# Shaping a minibinder against marsupial interleukin-1

The target is an interleukin-1 from marsupials (Metatheria), possibly one domain of the protein. Its binding site spans an N-terminal helix and the loops, strands and short helical stretch nearby.

Target sequence: MDSEKSKQLSRDIVSIIHLKDTNQQVLILQDNILIASPHSDYVTPVTFASLPCRDIENLAIDKGSPIYLGIDGKELCLCCEESEGEPTLKLKEKNVWKLYQSKDAEKPFVFYQDQNGSMSSLESAAYPGWFICTSSERNRPLRMTQQKEPNCNTSFYLSQ

Starting binder, with three helices: SKSWSNMLRQHKSNEAFLAYIERKIAEYREVIAAGEGDEEIDLNLDYYERIERKMKRIIAAQQ

Structure prediction before any mutation:
Amino acid sequence: MDSEKSKQLSRDIVSIIHLKDTNQQVLILQDNILIASPHSDYVTPVTFASLPCRDIENLAIDKGSPIYLGIDGKELCLCCEESEGEPTLKLKEKNVWKLYQSKDAEKPFVFYQDQNGSMSSLESAAYPGWFICTSSERNRPLRMTQQKEPNCNTSFYLSQ
Amino acid sequence: SKSWSNMLRQHKSNEAFLAYIERKIAEYREVIAAGEGDEEIDLNLDYYERIERKMKRIIAAQQ
């Protein structure tokens, strides 16, 4: 009885989710790069383990909820860090549970999930104004953007 | 994830959300008191306690 309740509470915080953009693209992992691709029976979309960043007192309160995103089943987490003078989305070798264990935000790994209806945006906490996006052109890498552009979609469905 | 803003949106008011958070804290503390805790349970409890502190300040500022 208590053991079953303990298992329920251990899983209470983590969500295993899919990301899909507003152009019906799912994410697939190719050569350690996330590619947005049309959904089909021939692709296996990645799933993410999503955990909150517990350092909510030291993070912006008006940008949504701070989260970490790890690829489920792998030791890879989404990270926004400077590369060639510009904030860049990378997959870093990291256990998402280790990020959750930290009492202080590891900001390059933190994204603000701002949910509006059934869709969310994902803003980098380390680089304000930079959002995760997919290209309108198919089969392109997931990347960061600081502008709303016609070729760049920053809205996602996060679903289980 | 169980992000705090997503949980808050599911509740009618800040006070209702705080009440929900306090019930979750009690559930976690009961499991720990029964000797069924572990590192994950402790981390989840800490998260809910941080939410509790934040919500208490928000509610206090409304008054």

The site mixes hydrophobic target residues (L9, I13, I56, I61) with charged ones (D12, R54, E57). Each candidate is compared with the parent, the best design so far, and "position" always refers to the binder. All structures and effects come from comparing computer predictions of the interface, and none is measured.

## The central helices and the N-terminal segment

Problem: Binder Y28 packs against target L9 and hydrogen-bonds to its backbone and to target D12, while binder D46 forms a salt bridge with target R54. What follows from Y to M at position 28 with D to N at position 46?

Solution: Predicted binding is much weaker. Methionine keeps only the packing, and asparagine reduces the salt bridge to a hydrogen bond. Either loss could be responsible.

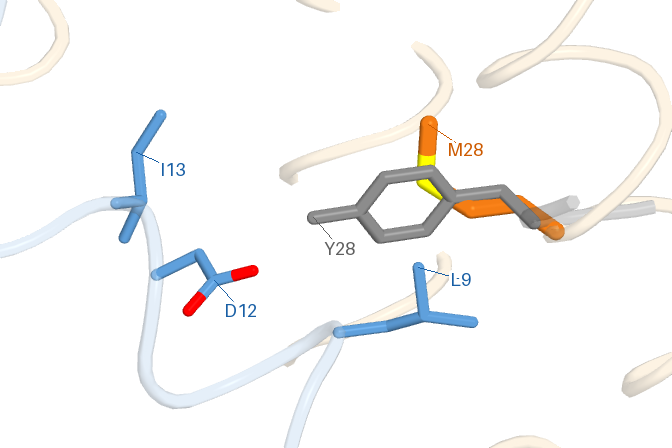
Y to M at position 28 beside target L9, D12 and I13, with the old side chain gray, the new orange and target residues blue. Dashes in these pictures mark polar contacts in a single prediction; the description keeps to bonds found in a majority of the models.

Problem: Binder S3, in the opening loop, touches and hydrogen-bonds to target S65. What does S to T at position 3 do?

Solution: This candidate is a better predicted binder and becomes the parent. Threonine rests against target S65 without the hydrogen bond in this model, so the contacts do not explain the gain.

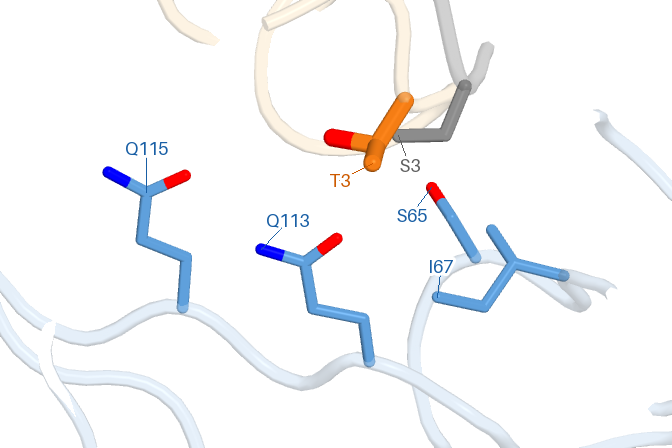
S to T at position 3, near target S65, I67 and Q113.

Problem: Binder R9 hydrogen-bonds to the backbone of target Q115, and binder K54 leans on target I61. How does R to V at position 9 with K to T at position 54 fare?

Solution: Predicted binding is about the same, and the parent stays. Valine makes no lasting contact and threonine only grazes the target, suggesting that neither original contact contributes much.

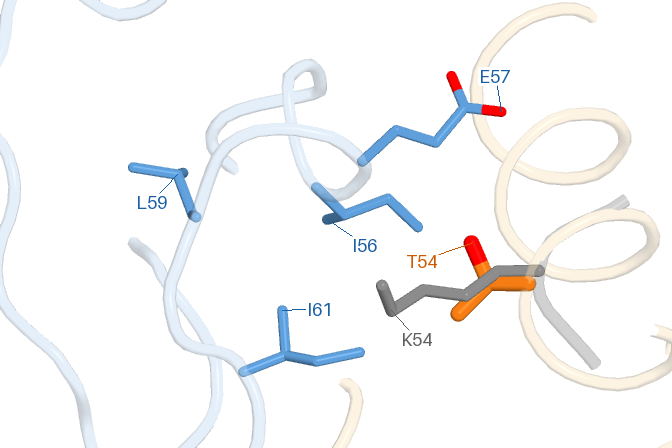
K to T at position 54, near target I56, E57 and I61.

Problem: Binder K2 pairs with the charge of target D12 and touches target I13. What about K to N at position 2?

Solution: The predicted effect is neutral, so lysine remains. Asparagine touches both residues and hydrogen-bonds to the backbone of target D12, perhaps compensating for the salt bridge.

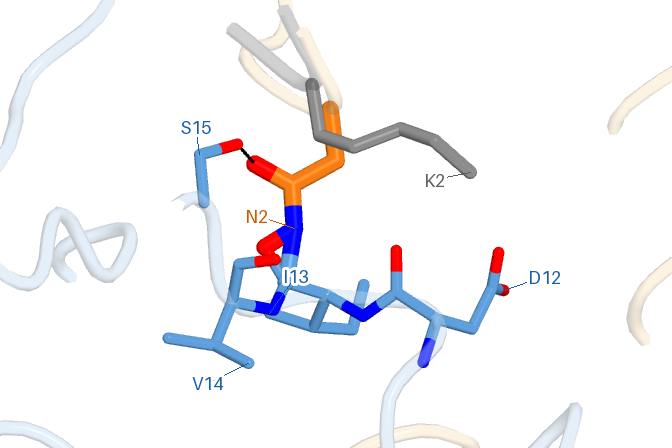
K to N at position 2, beside target D12 and I13.

## The third helix and the loop before it

Problem: Binder D46, in the third helix, makes the salt bridge with target R54. What happens with D to V at position 46 alone?

Solution: The candidate is far less likely to bind, by the model, and is dropped. Valine hardly reaches target R54 and cannot balance its charge, which points to the salt bridge as an anchor.

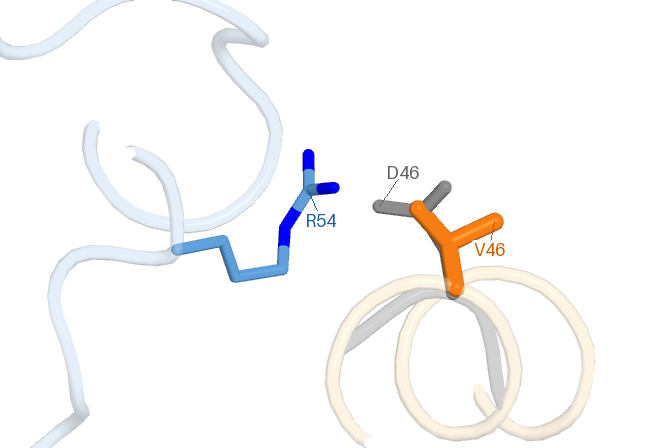
D to V at position 46, opposite target R54.

Problem: Binder D38, in a loop, only brushes target S10. Does D to E at position 38 matter?

Solution: Predicted binding hardly moves, and the parent is retained. The longer acid just skims target S6, consistent with a peripheral position.

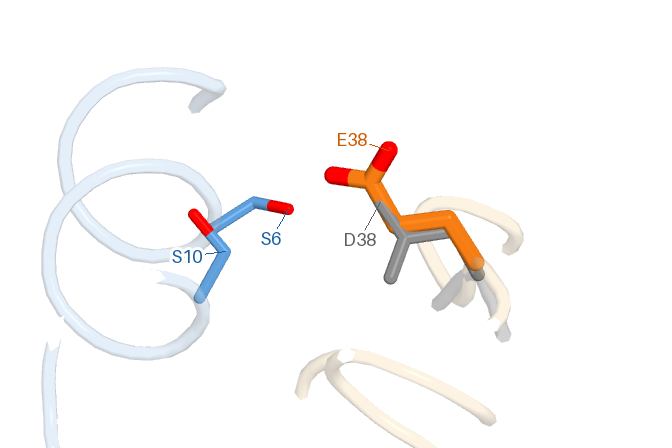
D to E at position 38, near target S6 and S10.

Problem: Binder E40 lies at the fringe of target S10 and W97. What comes of E to L at position 40?

Solution: It yields a comparable predicted binder and is not kept. Leucine packs against both residues, but the hydrogen bond from binder E39 to target Q101 and the contact of binder Y48 with target I13 disappear, possibly cancelling the benefit.

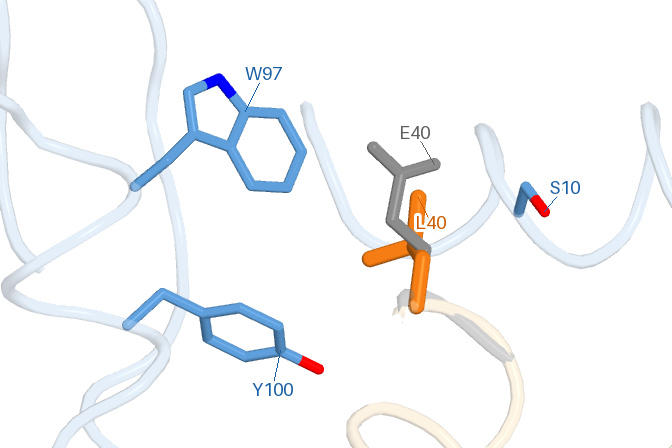
E to L at position 40, beside target S10, W97 and Y100.

Problem: Binder R50 lies against target R54 and I56, hydrogen-bonding to the backbone of R54 while sitting near its like charge. How does R to W at position 50 fare?

Solution: This candidate is expected to be a much weaker binder, so arginine stays. Tryptophan preserves the packing but loses the backbone bond, and binder N44 loses its hydrogen bond to target Y100. These bonds may outweigh any relief from charge repulsion.

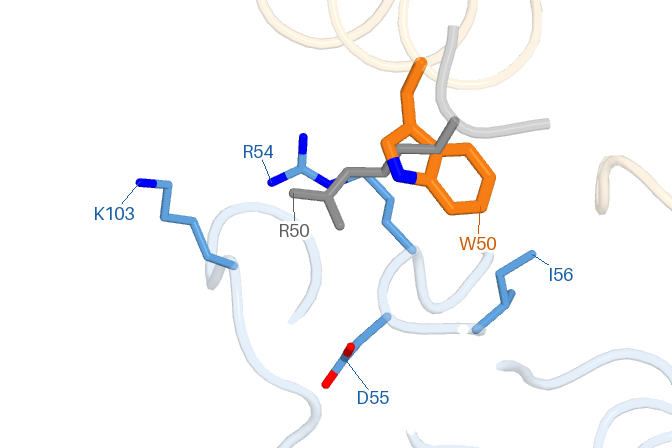
R to W at position 50, near target R54, I56 and K103.

## Across the helical face

Problem: Binder Y28 hydrogen-bonds to target L9 and D12, and binder D46 pairs with target R54. What results from Y to E at position 28 with D to P at position 46?

Solution: The predicted effect is strongly negative, and both are discarded. The model cannot place the binder reliably, so no contacts can be read. Proline removes the acid and may distort the third helix, while glutamate could repel target D12.

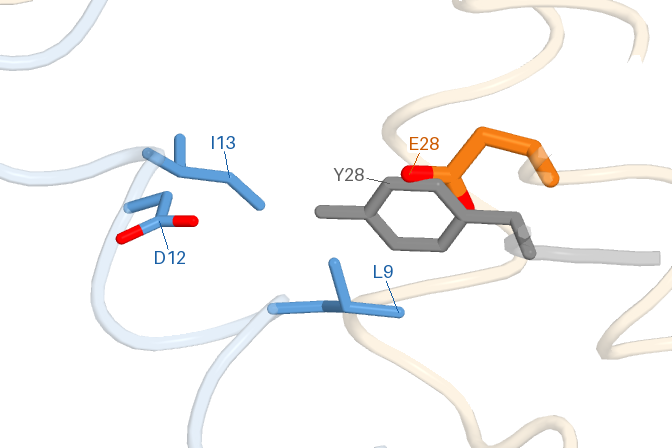
Y to E at position 28, with target L9, D12 and I13.

Problem: Binder N6 grazes target Q115, and binder D42 has no consistent target partner. What do N to Q at position 6 and D to E at position 42 bring?

Solution: Predicted binding is essentially unchanged, leaving the parent in place. Glutamine hydrogen-bonds to target Q115, and glutamate still finds no partner. The new bond may merely replace one with water.

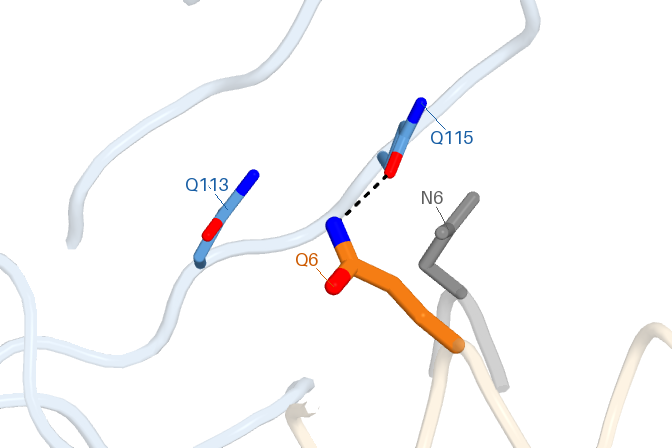
N to Q at position 6, near target Q113 and Q115.

Problem: Binder Y28, in the second helix, offers packing and hydrogen bonds around target L9 and D12. What does Y to V at position 28 do alone?

Solution: The candidate is about as likely to bind, by the model, and tyrosine stays. Valine touches target S10, while binder K24 takes over bonding to the backbone of target L9. This tolerance suggests that position 46 drives the losses in both pairs involving position 28.

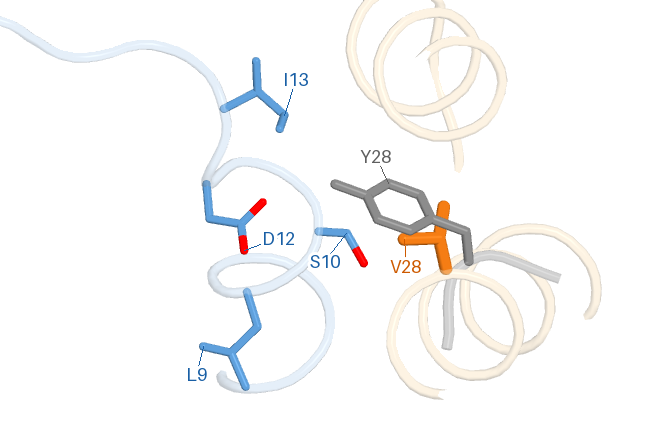
Y to V at position 28, beside target L9, S10 and D12.

## Around the target's I56 loop and D12

Problem: Binder K54 rests on target I61. What follows from K to N at position 54?

Solution: The predicted effect is negligible, and the parent stands. Asparagine scarcely meets target I56 and I61, again implying that lysine adds little.

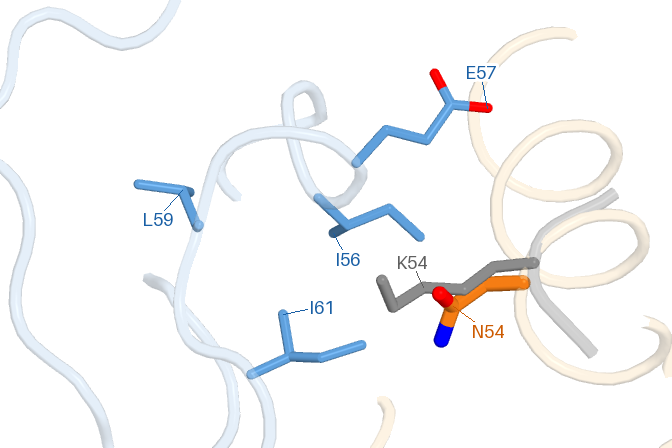
K to N at position 54, near target I56, E57 and I61.

Problem: Binder S5 hydrogen-bonds to target S65 through backbone and side chain, and binder D38 brushes target S10. How do S to K at position 5 and D to S at position 38 fare together?

Solution: Predicted binding is stronger, and both substitutions enter the parent. Lysine hydrogen-bonds to the backbones of target I61 and K63, while the new serine remains peripheral. Lysine's reach is a plausible cause, though neither substitution is tested alone.

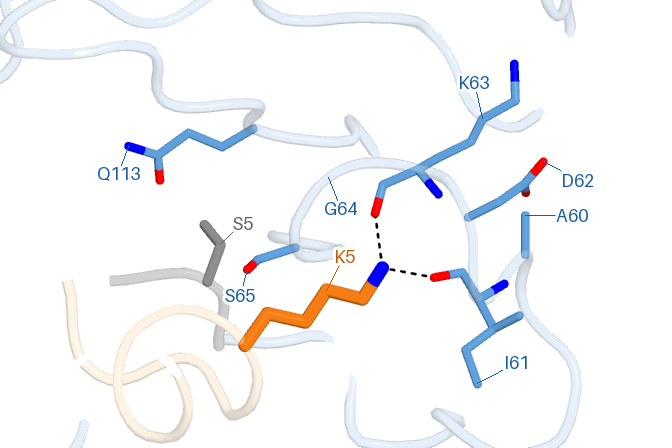
S to K at position 5, beside target I61, K63 and S65.

Problem: Binder N6 skims target S65, Q113 and Q115, and binder K24 forms a salt bridge with target D12. What about N to D at position 6 with K to M at position 24?

Solution: The result is a similar predicted binder and is not adopted. Both new side chains make only glancing contact. Added hydrogen bonds from binder S1 to target S15 and S50 may offset the lost bridge.

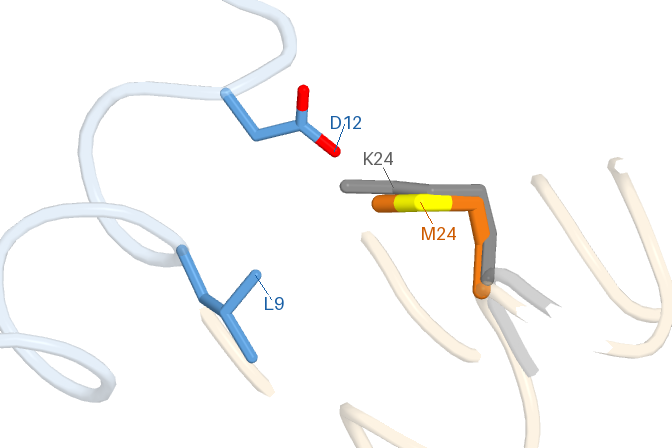
K to M at position 24, near target L9 and D12.

Problem: In this parent, binder K54 touches target I56 and forms a salt bridge with target E57. What does K to L at position 54 do?

Solution: The candidate is expected to be a stronger binder and becomes the parent. Leucine settles against target I56 and I61, and binder I51 also gains contact with I56. These isoleucines probably suit leucine better than lysine, threonine or asparagine, although the last two are tested in an earlier parent.

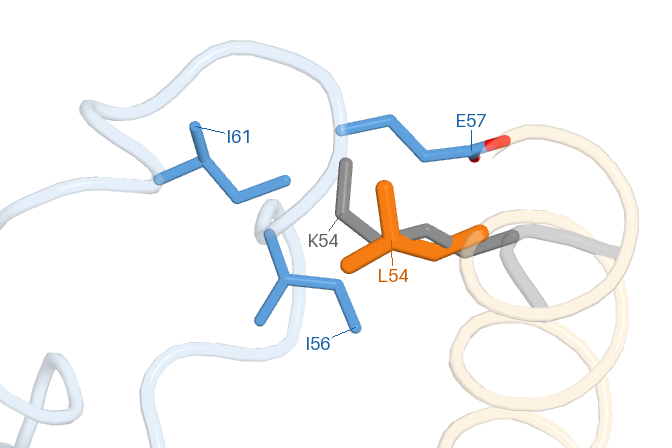
K to L at position 54, beside target I56, E57 and I61.

Problem: Binder Y47 lies across target I13, P52 and R54. What comes of Y to I at position 47?

Solution: It gives a poorer predicted binder, so tyrosine remains. Isoleucine touches target I13, R54 and I56 but misses P52, and several contacts near the binder's N-terminus vanish. The broad ring likely fills this surface better.

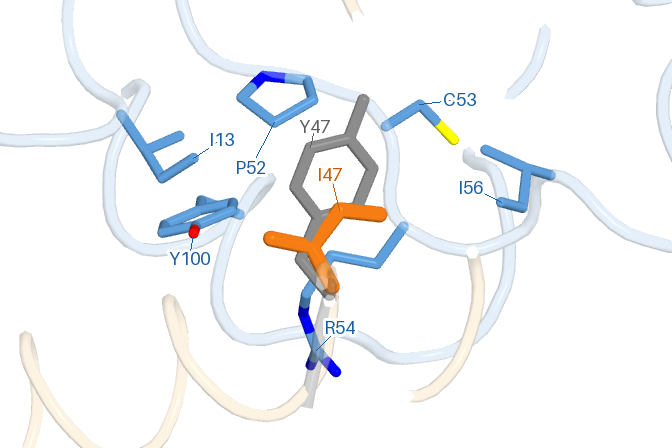
Y to I at position 47, among target I13, P52, R54 and I56.

## The whole interface

The best design carries T3, K5, S38 and L54. It is a far better predicted binder than the start, with a confidently modelled interface.

Final sequence: SKTWKNMLRQHKSNEAFLAYIERKIAEYREVIAAGEGSEEIDLNLDYYERIERLMKRIIAAQQ

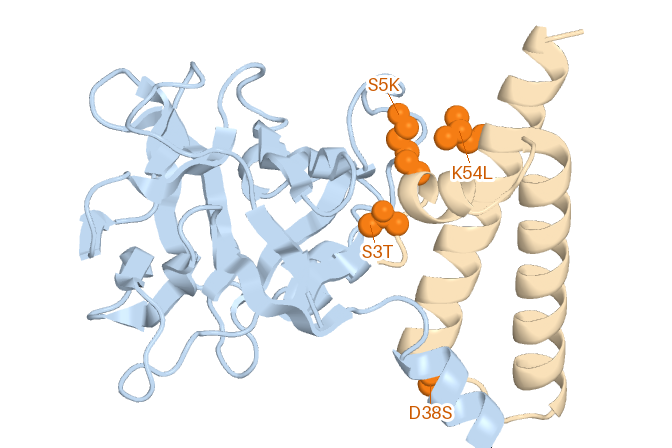
The final complex, with the target pale blue, the binder pale orange and side chains differing from the start as orange spheres.

The predictions favor an interface carried by the binder's third helix: an acid at position 46 facing target R54, an aromatic ring at 47 over target I13 and P52, arginine at 50 bonding to the target backbone, and leucine at 54 against target I56 and I61. They also favor threonine at position 3, and lysine at 5 together with serine at 38.

Positions 2, 6, 9, 24, 38, 40 and 42 tolerate the substitutions tried, and 28 accepts valine. By the model, the changes to avoid are removing the charge at position 46, trading the ring at 47 for isoleucine, and placing tryptophan at 50.